# Fitting an antibody to a bacterial protein's helical face

The target is a bacterial cytoplasmic protein, or possibly one domain of it: MVVGVGQILLRLPENCTLKGKRRVIKQIIDKVKRQFNVSIAEVDAQNHWQFAHLGLCQVSTTKDYVNTNLEKILDFIENLSVAEILDVKLEIIHFSSKVPKAL

The starting binder is an antibody Fv: VH: EVQLLESGGGVVQPGGSLRLSCAASGFTYSKLYMNWVRQAPGRGLEWVSAIVYGDAFTYYADSVKGRFTISRDNSKNTLYLQMNSLRAEDTAVYYCAKAEIVIVNGLKINVIAYWGQGTLVTVSS VL: DIVMTQSPLSLPVTPGEPASISCRSSQSLVDDYGFNRLDWYLQKPGQSPQLLIYLASNRFSGVPDRFSGSGSGTDFTLKISRVEAEDVGVYYCMQSNKHPFTFGQGTRLEIK

Predicted starting complex, target first:
């Protein structure tokens, strides 16, 4: 079992207010959740009007699936054209299986 | 203007190591889809490795997995390929290649468009 | 891995005549957005590869309009309406639908 954890730093180049930022970030999160089976939320910088720090994670059986799917999510966010991706960090966490021999 | 310049090629014995560099200029690095592609003498092209969204996602051809590591240094605007456990079959010209963003039906698509001049790696006893 | 098969591997052409190169993939190259992830490259003698056609049918900036691409799914074609001396080199198709990206074997175009 693997868990992919992604962190995304966004810039909102045309945003002037915290209220405007929250609207854009909600739009991004809602659209991502509609298209992908992923957990996503703003995890830092809540009080900064031009930047957002999003966290996302996905559980899977393989590293290759997590890599590919998380890259697709980033491409989707880029194509929404409402934010600029400044930085991305990815960590893949492996968990051993404790399946009984009788299974 | 996009410019890519590979370096670090040379002659090495089987089992040895080399680190290739690609100096990049003329673009913003943060969104780059960067690739290594190789060509054995008198042979066709073979995709080797890619890196995208900084160093968050890395990909390798099966023939080099576990032996080669792609990386980049954003402060120097440089792409690297660390090649370990080299074999005679790794002898090739190694190209650094950058994707360009094209817009088709309103979607941004990455296509490999810019290539360096290549650096020769020879693995021979 | 997706296997890319080109034909012919050698293509002698008289200047001014048309040329056609076939590329076939072992799996569909249609992505989640409906694009055919097939690109064509030319490597002129002593040069690095250069992009000709992207996403099966789109000419890259600066590529002459005598070059055209067509096809979908697993079968693709590059056409040159009238071959010129500067078109000599090796033509490669490449799929970018699934890692690892893979090239065809190449088609060497030569002037008779």
């Amino acid at each position: 079992m693997v868990v992919g954890v992604g962190q995304i730093l966004l810039r909102l180049p045309e945003n002037c207010t915290l209220k405007g930022k929250r609207r854009v970030i909600k739009q991004i999160i809602d659209k991502v959740k509609r298209q992908f089976n992923v957990s996503i939320a703003e995890v830092d910088a809540q009080n900064h009007w031009q930047f957002a720090h999003l966290g996302l994670c996905q559980v899977s059986t393989t590293k290759d699936y997590v890599n590919t799917n998380l890259e697709k999510i980033l491409d989707f966010i880029e194509n929404l054209s409402v934010a600029e991706i400044l930085d991305v960090k990815l960590e893949i966490i492996h968990f051993s299986s404790k399946v009984p021999k009788a299974l | 203007e996009v410019q890519l310049l590979e370096s670090g090629g040379g002659v090495v014995q089987p089992g040895g190591s080399l680190r290739l560099s690609c100096a990049a200029s003329g673009f913003t690095y943060s969104k780059l889809y960067m690739n290594w592609v190789r060509q054995a003498p008198g042979r066709g092209l073979e995709w080797v490795s890619a890196i995208v969204y900084g160093d968050a996602f890395t990909y390798y051809a099966d023939s080099v997995k576990g032996r080669f590591t792609i990386s980049r240094d954003n402060s120097k605007n440089t792409l690297y390929l660390q090649m370990n456990s080299l074999r005679a079959e790794d002898t090739a010209v190694y190209y650094c290649a950058k994707a360009e963003i094209v817009i088709v039906n309103g979607l941004k698509i990455n296509v490999i468009a810019y290539w360096g001049q290549g650096t020769l790696v020879t693995v021979s006893s | 891995d997706i296997v890319m098969t080109q034909s012919p591997l050698s293509l002698p052409v008289t200047p001014g005549e048309p040329a056609s190169i076939s590329c076939r993939s072992s799996q569909s190259l249609v992505d989640d957005y409906g694009f055919n992830r097939l690109d064509w490259y030319l490597q002129k003698p002593g040069q690095s590869p250069q992009l000709l056609i992207y996403l099966a049918s789109n000419r890259f900036s600066g590529v002459p309009d005598r070059f055209s691409g067509s096809g979908s799914g697993t079968d693709f074609t590059l056409k040159i309406s009238r071959v010129e001396a500067e078109d000599v080199g090796v033509y490669y198709c490449m799929q970018s639908n699934k890692h690892p990206f893979t090239f065809g074997q190449g088609t060497r175009l030569e002037i008779k």

HC and LC mark the antibody's heavy and light chains, each numbered sequentially. Residues without a chain label belong to the target.

The site is largely helical. It combines acidic E71, D75 and E78, basic K72, and a hydrophobic patch where L70 and L74 meet strand residues V88 and L90. Every structure and effect on binding described here is computed rather than measured. Each variant is compared with the parent sequence, the best design up to that point.

## The heavy-chain loops

Problem: Is predicted binding preserved in the HC Y29H + HC T58E variant?

Solution: No, it's reduced. HC Y29 has no steady target contact, and HC T58 only grazes N67. The variant cannot be placed confidently, and these sparse contacts don't explain the loss.

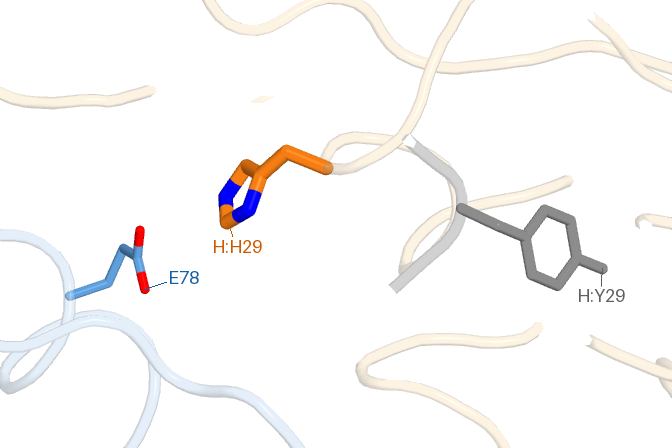
HC Y29H is overlaid on the parent's pose near E78, with the old side chain gray, the new one orange and the target blue. Throughout, dashed lines are the polar contacts of just the one model drawn; the discussion ignores those that don't recur across predictions.

Problem: Is predicted binding enhanced by HC Y53G?

Solution: No, it's greatly diminished. HC Y53 rests against E71, L74 and V88 and hydrogen-bonds to the side chain and backbone of D75. Glycine offers neither ring nor hydroxyl, which probably explains why no reliable pose emerges.

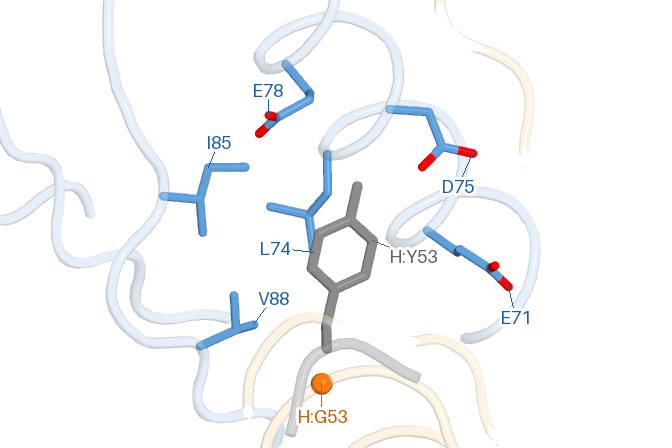
HC Y53G is overlaid on the parent's pose beside E71, L74, D75 and V88.

Problem: True or false: HC K108Y is predicted to favor binding.

Solution: False; it is predicted to disfavor binding strongly. HC K108 forms a salt bridge with E78, and its backbone hydrogen-bonds to N79. Tyrosine removes the charge and adds bulk, and either could account for the variant's uncertain placement.

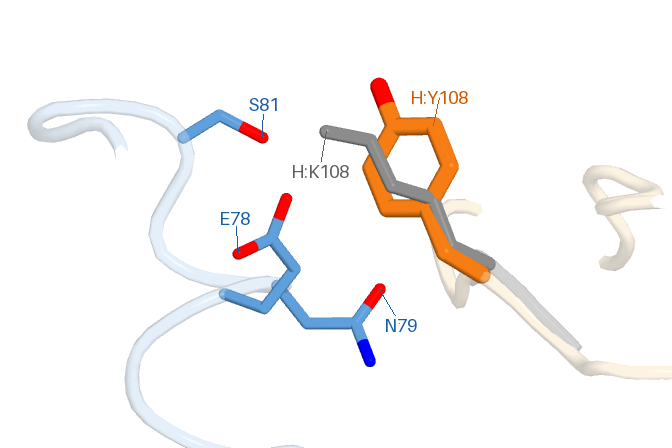
HC K108Y is overlaid on the parent's pose near E78, N79 and S81.

## The light chain beside K72 and F76

Problem: Does LC Y33F preserve modelled binding?

Solution: No, it's reduced. LC Y33 only brushes F76, yet removing its hydroxyl leaves no dependable pose. The contacts don't reveal why.

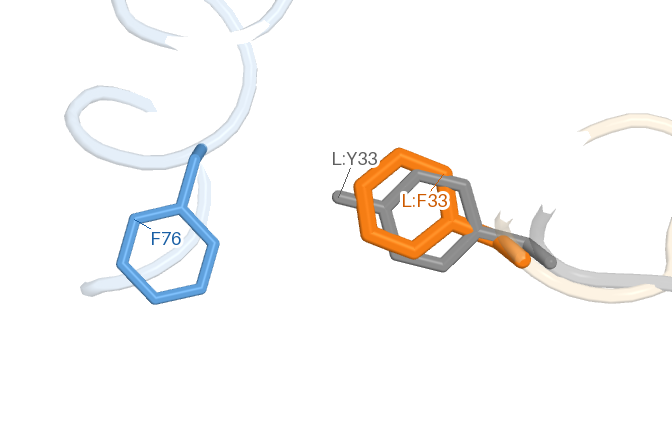
LC Y33F is shown beside F76.

Problem: Does LC D32N enhance predicted binding?

Solution: No, it's diminished. LC D32 makes a salt bridge with K72. Asparagine is similar in size but neutral, so the lost charge is the likely cause, though there is no trustworthy pose to check.

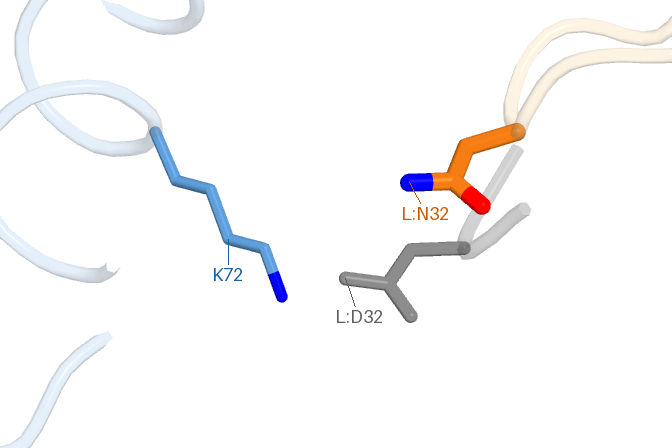
LC D32N is shown with K72.

Problem: True or false: LC D32E + LC Y33H would favor binding in the model.

Solution: False; modelled binding weakens, and the pose is unresolved. Glutamate keeps the charge that pairs with K72 but reaches farther, while histidine changes the ring beside F76. Either substitution could be responsible.

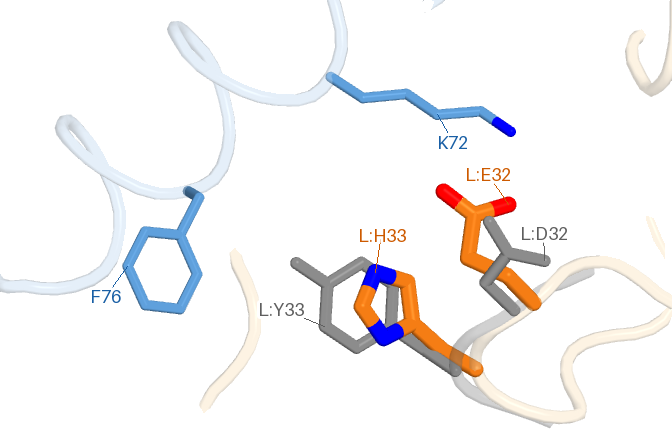
LC D32E + LC Y33H is shown with K72 and F76.

## Around E71 and K72

Problem: Is predicted binding preserved with HC I109T + LC H99R?

Solution: It's preserved and improved, and this variant becomes the parent sequence. LC H99 scarcely reaches E71, whereas the longer, positively charged arginine forms a salt bridge with it. HC position 109 has no steady contact before or after. Elsewhere, HC V52 loosens against E71, as does HC L107 against N79. The new bridge plausibly helps, but neither substitution is tested alone.

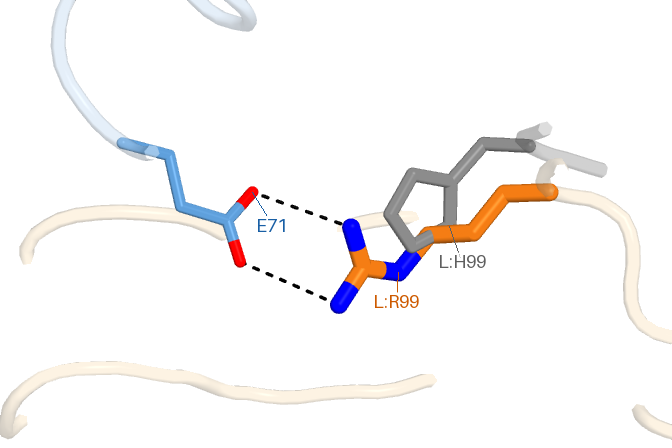
LC H99R is shown with E71.

Problem: Is computed binding enhanced by HC V52T + HC F57Y?

Solution: No, it's sharply diminished. HC V52 now just skims E71, while HC F57 nestles against N67, L70, E71, L74 and L90. An added hydroxyl may sit poorly among those leucines, but with paired substitutions and no firm pose, the cause stays open.

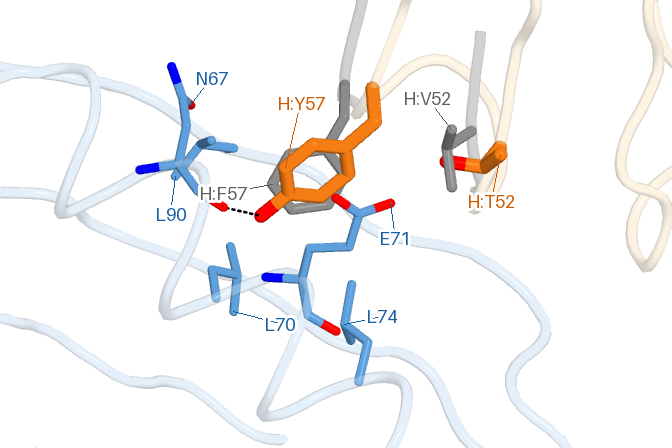
HC V52T + HC F57Y is shown with N67, L70, E71, L74 and L90.

Problem: True or false: HC Y59R + LC D32Y is expected to favor binding.

Solution: False; it is expected to disfavor binding heavily. HC Y59 lies against E71 and hydrogen-bonds to it, while LC D32 pairs with K72. The variant has no convincing pose. Arginine could in principle pair with E71, but apparently cannot make up for losing both the HC ring and the LC charge.

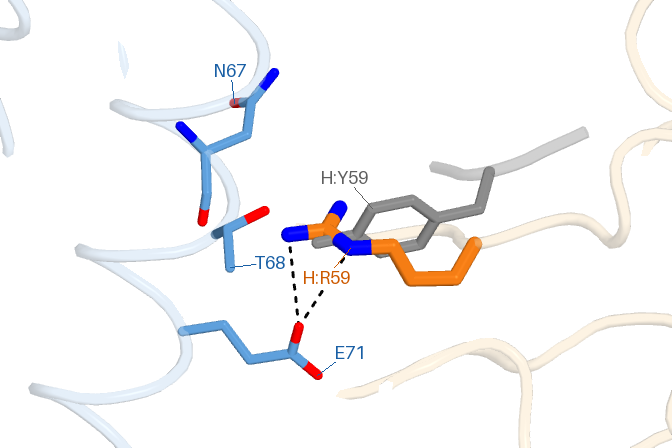
HC Y59R is shown with N67, T68 and E71.

Problem: Does HC L107I + LC D32E preserve predicted binding?

Solution: Yes, and improves it, so both substitutions carry forward. HC I107 touches N79 as lightly as the leucine it replaces. LC E32 leans against K72 in place of the former salt bridge, and HC V52 regains its packing on E71. These shifts don't single out a cause. LC D32E also appears in the earlier loss alongside LC Y33H, so the accompanying residues seem to matter.

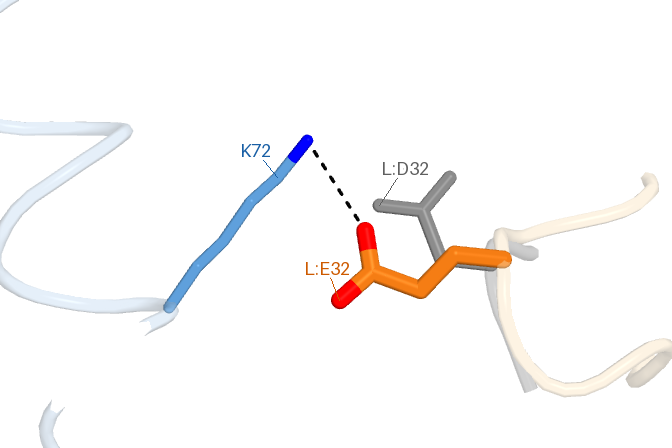
LC D32E is shown with K72.

## The hydrophobic patch and its acidic neighbors

Problem: Is modelled binding enhanced by HC K31G + HC F57Q?

Solution: No, it's greatly diminished. In this parent sequence, HC K31 rests on I85 and hydrogen-bonds to its backbone. Glycine removes that side chain, while glutamine puts a polar amide where HC F57 meets the target's leucines. Both could contribute to the lack of a settled pose.

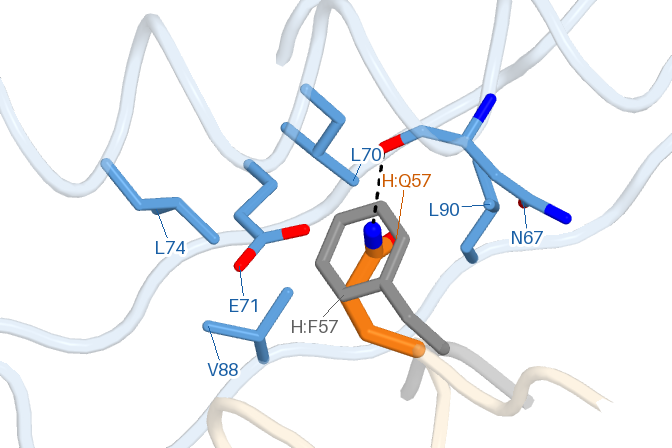
HC F57Q is shown with N67, L70, E71, L74, V88 and L90.

Problem: True or false: HC F57L is predicted to favor binding.

Solution: True, and it joins the parent sequence. Leucine keeps the packing against N67, L70 and E71 but gives up L74 and L90. HC Y53 also loses its packing on E71 and V88, while the backbone of HC T58 gains a hydrogen bond to N67. A smaller side chain that is still hydrophobic may let the loop settle better against the helix.

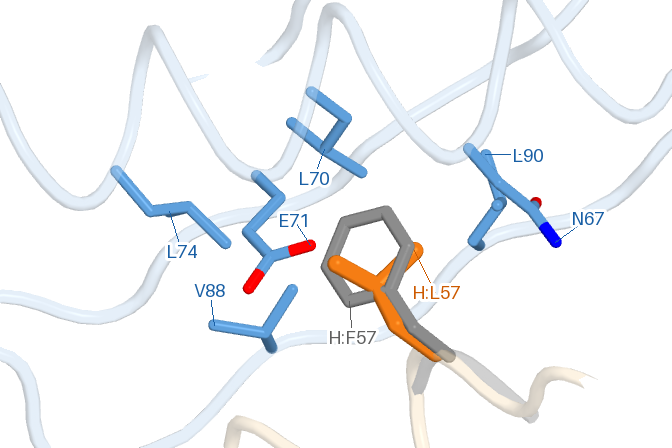
HC F57L is shown with N67, L70, E71, L74, V88 and L90.

Problem: Is computed binding preserved with HC L57V + HC I107L?

Solution: No, it's reduced. Valine still meets N67 and L70 but loses E71. The decline comes despite added packing of HC L107 on N79, HC Y53 on V88 and HC A56 on K89. Valine may be too short, although the reversal at HC position 107 could also matter.

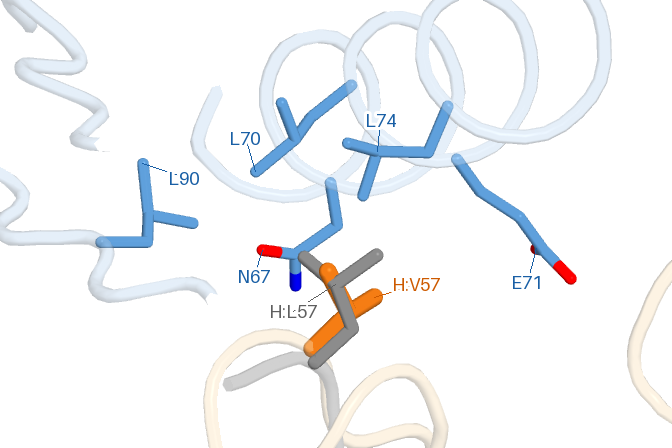
HC L57V is shown with N67, L70, E71, L74 and L90.

Problem: Does HC K31E + HC K108L enhance predicted binding?

Solution: No, it falls steeply. Here HC K31 forms a salt bridge with E78, and HC K108 hydrogen-bonds to N79 through its backbone. Reversing one positive charge and removing another probably suits this acidic stretch poorly, and the model finds no reliable placement.

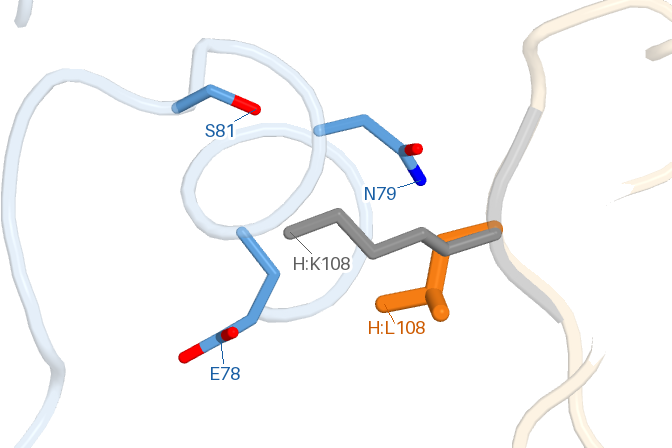
HC K108L is overlaid on the parent's pose near E78, N79 and S81.

Problem: True or false: HC L57F + LC R99F would favor binding in the model.

Solution: False; modelled binding is much weaker, with no secure pose. HC position 57 returns to the less favored ring beside N67, L70 and E71, and LC F99 cannot form arginine's salt bridge with E71. Earlier parent sequences accommodate HC F57, which suggests that the LC substitution contributes to the loss.

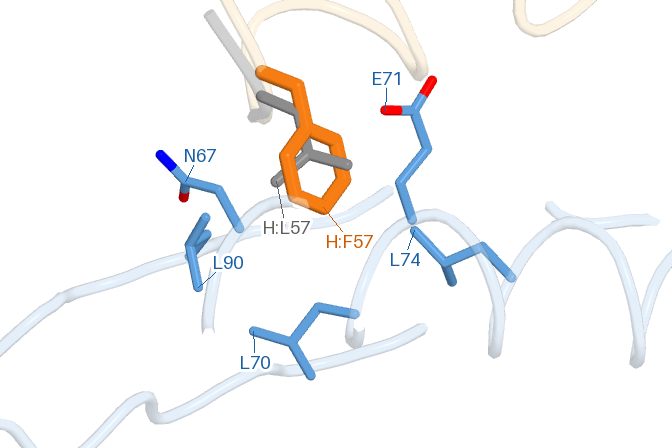
HC L57F is shown with N67, L70, E71, L74 and L90.

## The whole interface

The best design carries HC F57L + HC L107I + HC I109T + LC D32E + LC H99R. It is predicted to bind far better than the starting antibody, with moderate confidence in the modelled interface.

Its sequence is: VH: EVQLLESGGGVVQPGGSLRLSCAASGFTYSKLYMNWVRQAPGRGLEWVSAIVYGDALTYYADSVKGRFTISRDNSKNTLYLQMNSLRAEDTAVYYCAKAEIVIVNGIKTNVIAYWGQGTLVTVSS VL: DIVMTQSPLSLPVTPGEPASISCRSSQSLVDEYGFNRLDWYLQKPGQSPQLLIYLASNRFSGVPDRFSGSGSGTDFTLKISRVEAEDVGVYYCMQSNKRPFTFGQGTRLEIK

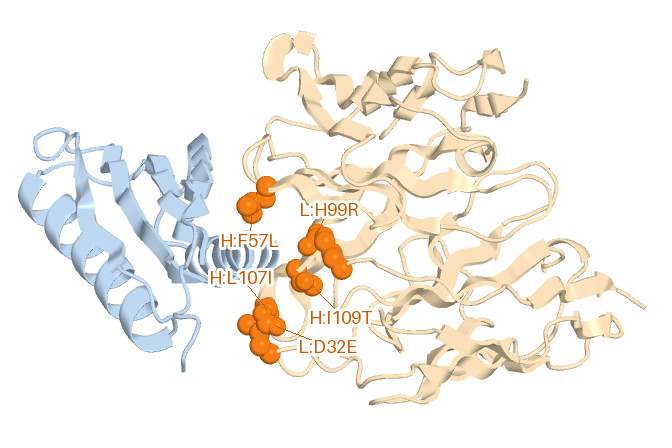
The whole complex shows the target in pale blue, the binder in pale orange and the substituted side chains as orange spheres.

The predictions favor a core built on the second heavy-chain loop. HC Y53 offers a ring to L74 and hydrogen bonds to D75, HC Y59 bonds to N67 and E71, and small HC V52 and HC A56 pack against E71 and V88, respectively. HC position 57 does best with a hydrophobic side chain, leucine ahead of phenylalanine.

Around that core, they favor complementary charges: HC K31 facing E78, LC R99 facing E71, framework HC K65 facing D64, and an acid at LC position 32 beside K72. Lysine is also preferred at HC position 108, near N79.

The clearest things to avoid are stripping away the HC Y53 side chain, replacing HC K108 with tyrosine, neutralizing LC position 32 and removing the LC Y33 hydroxyl. Polar or shorter replacements for HC L57 also look unfavorable, though that evidence comes only from paired substitutions.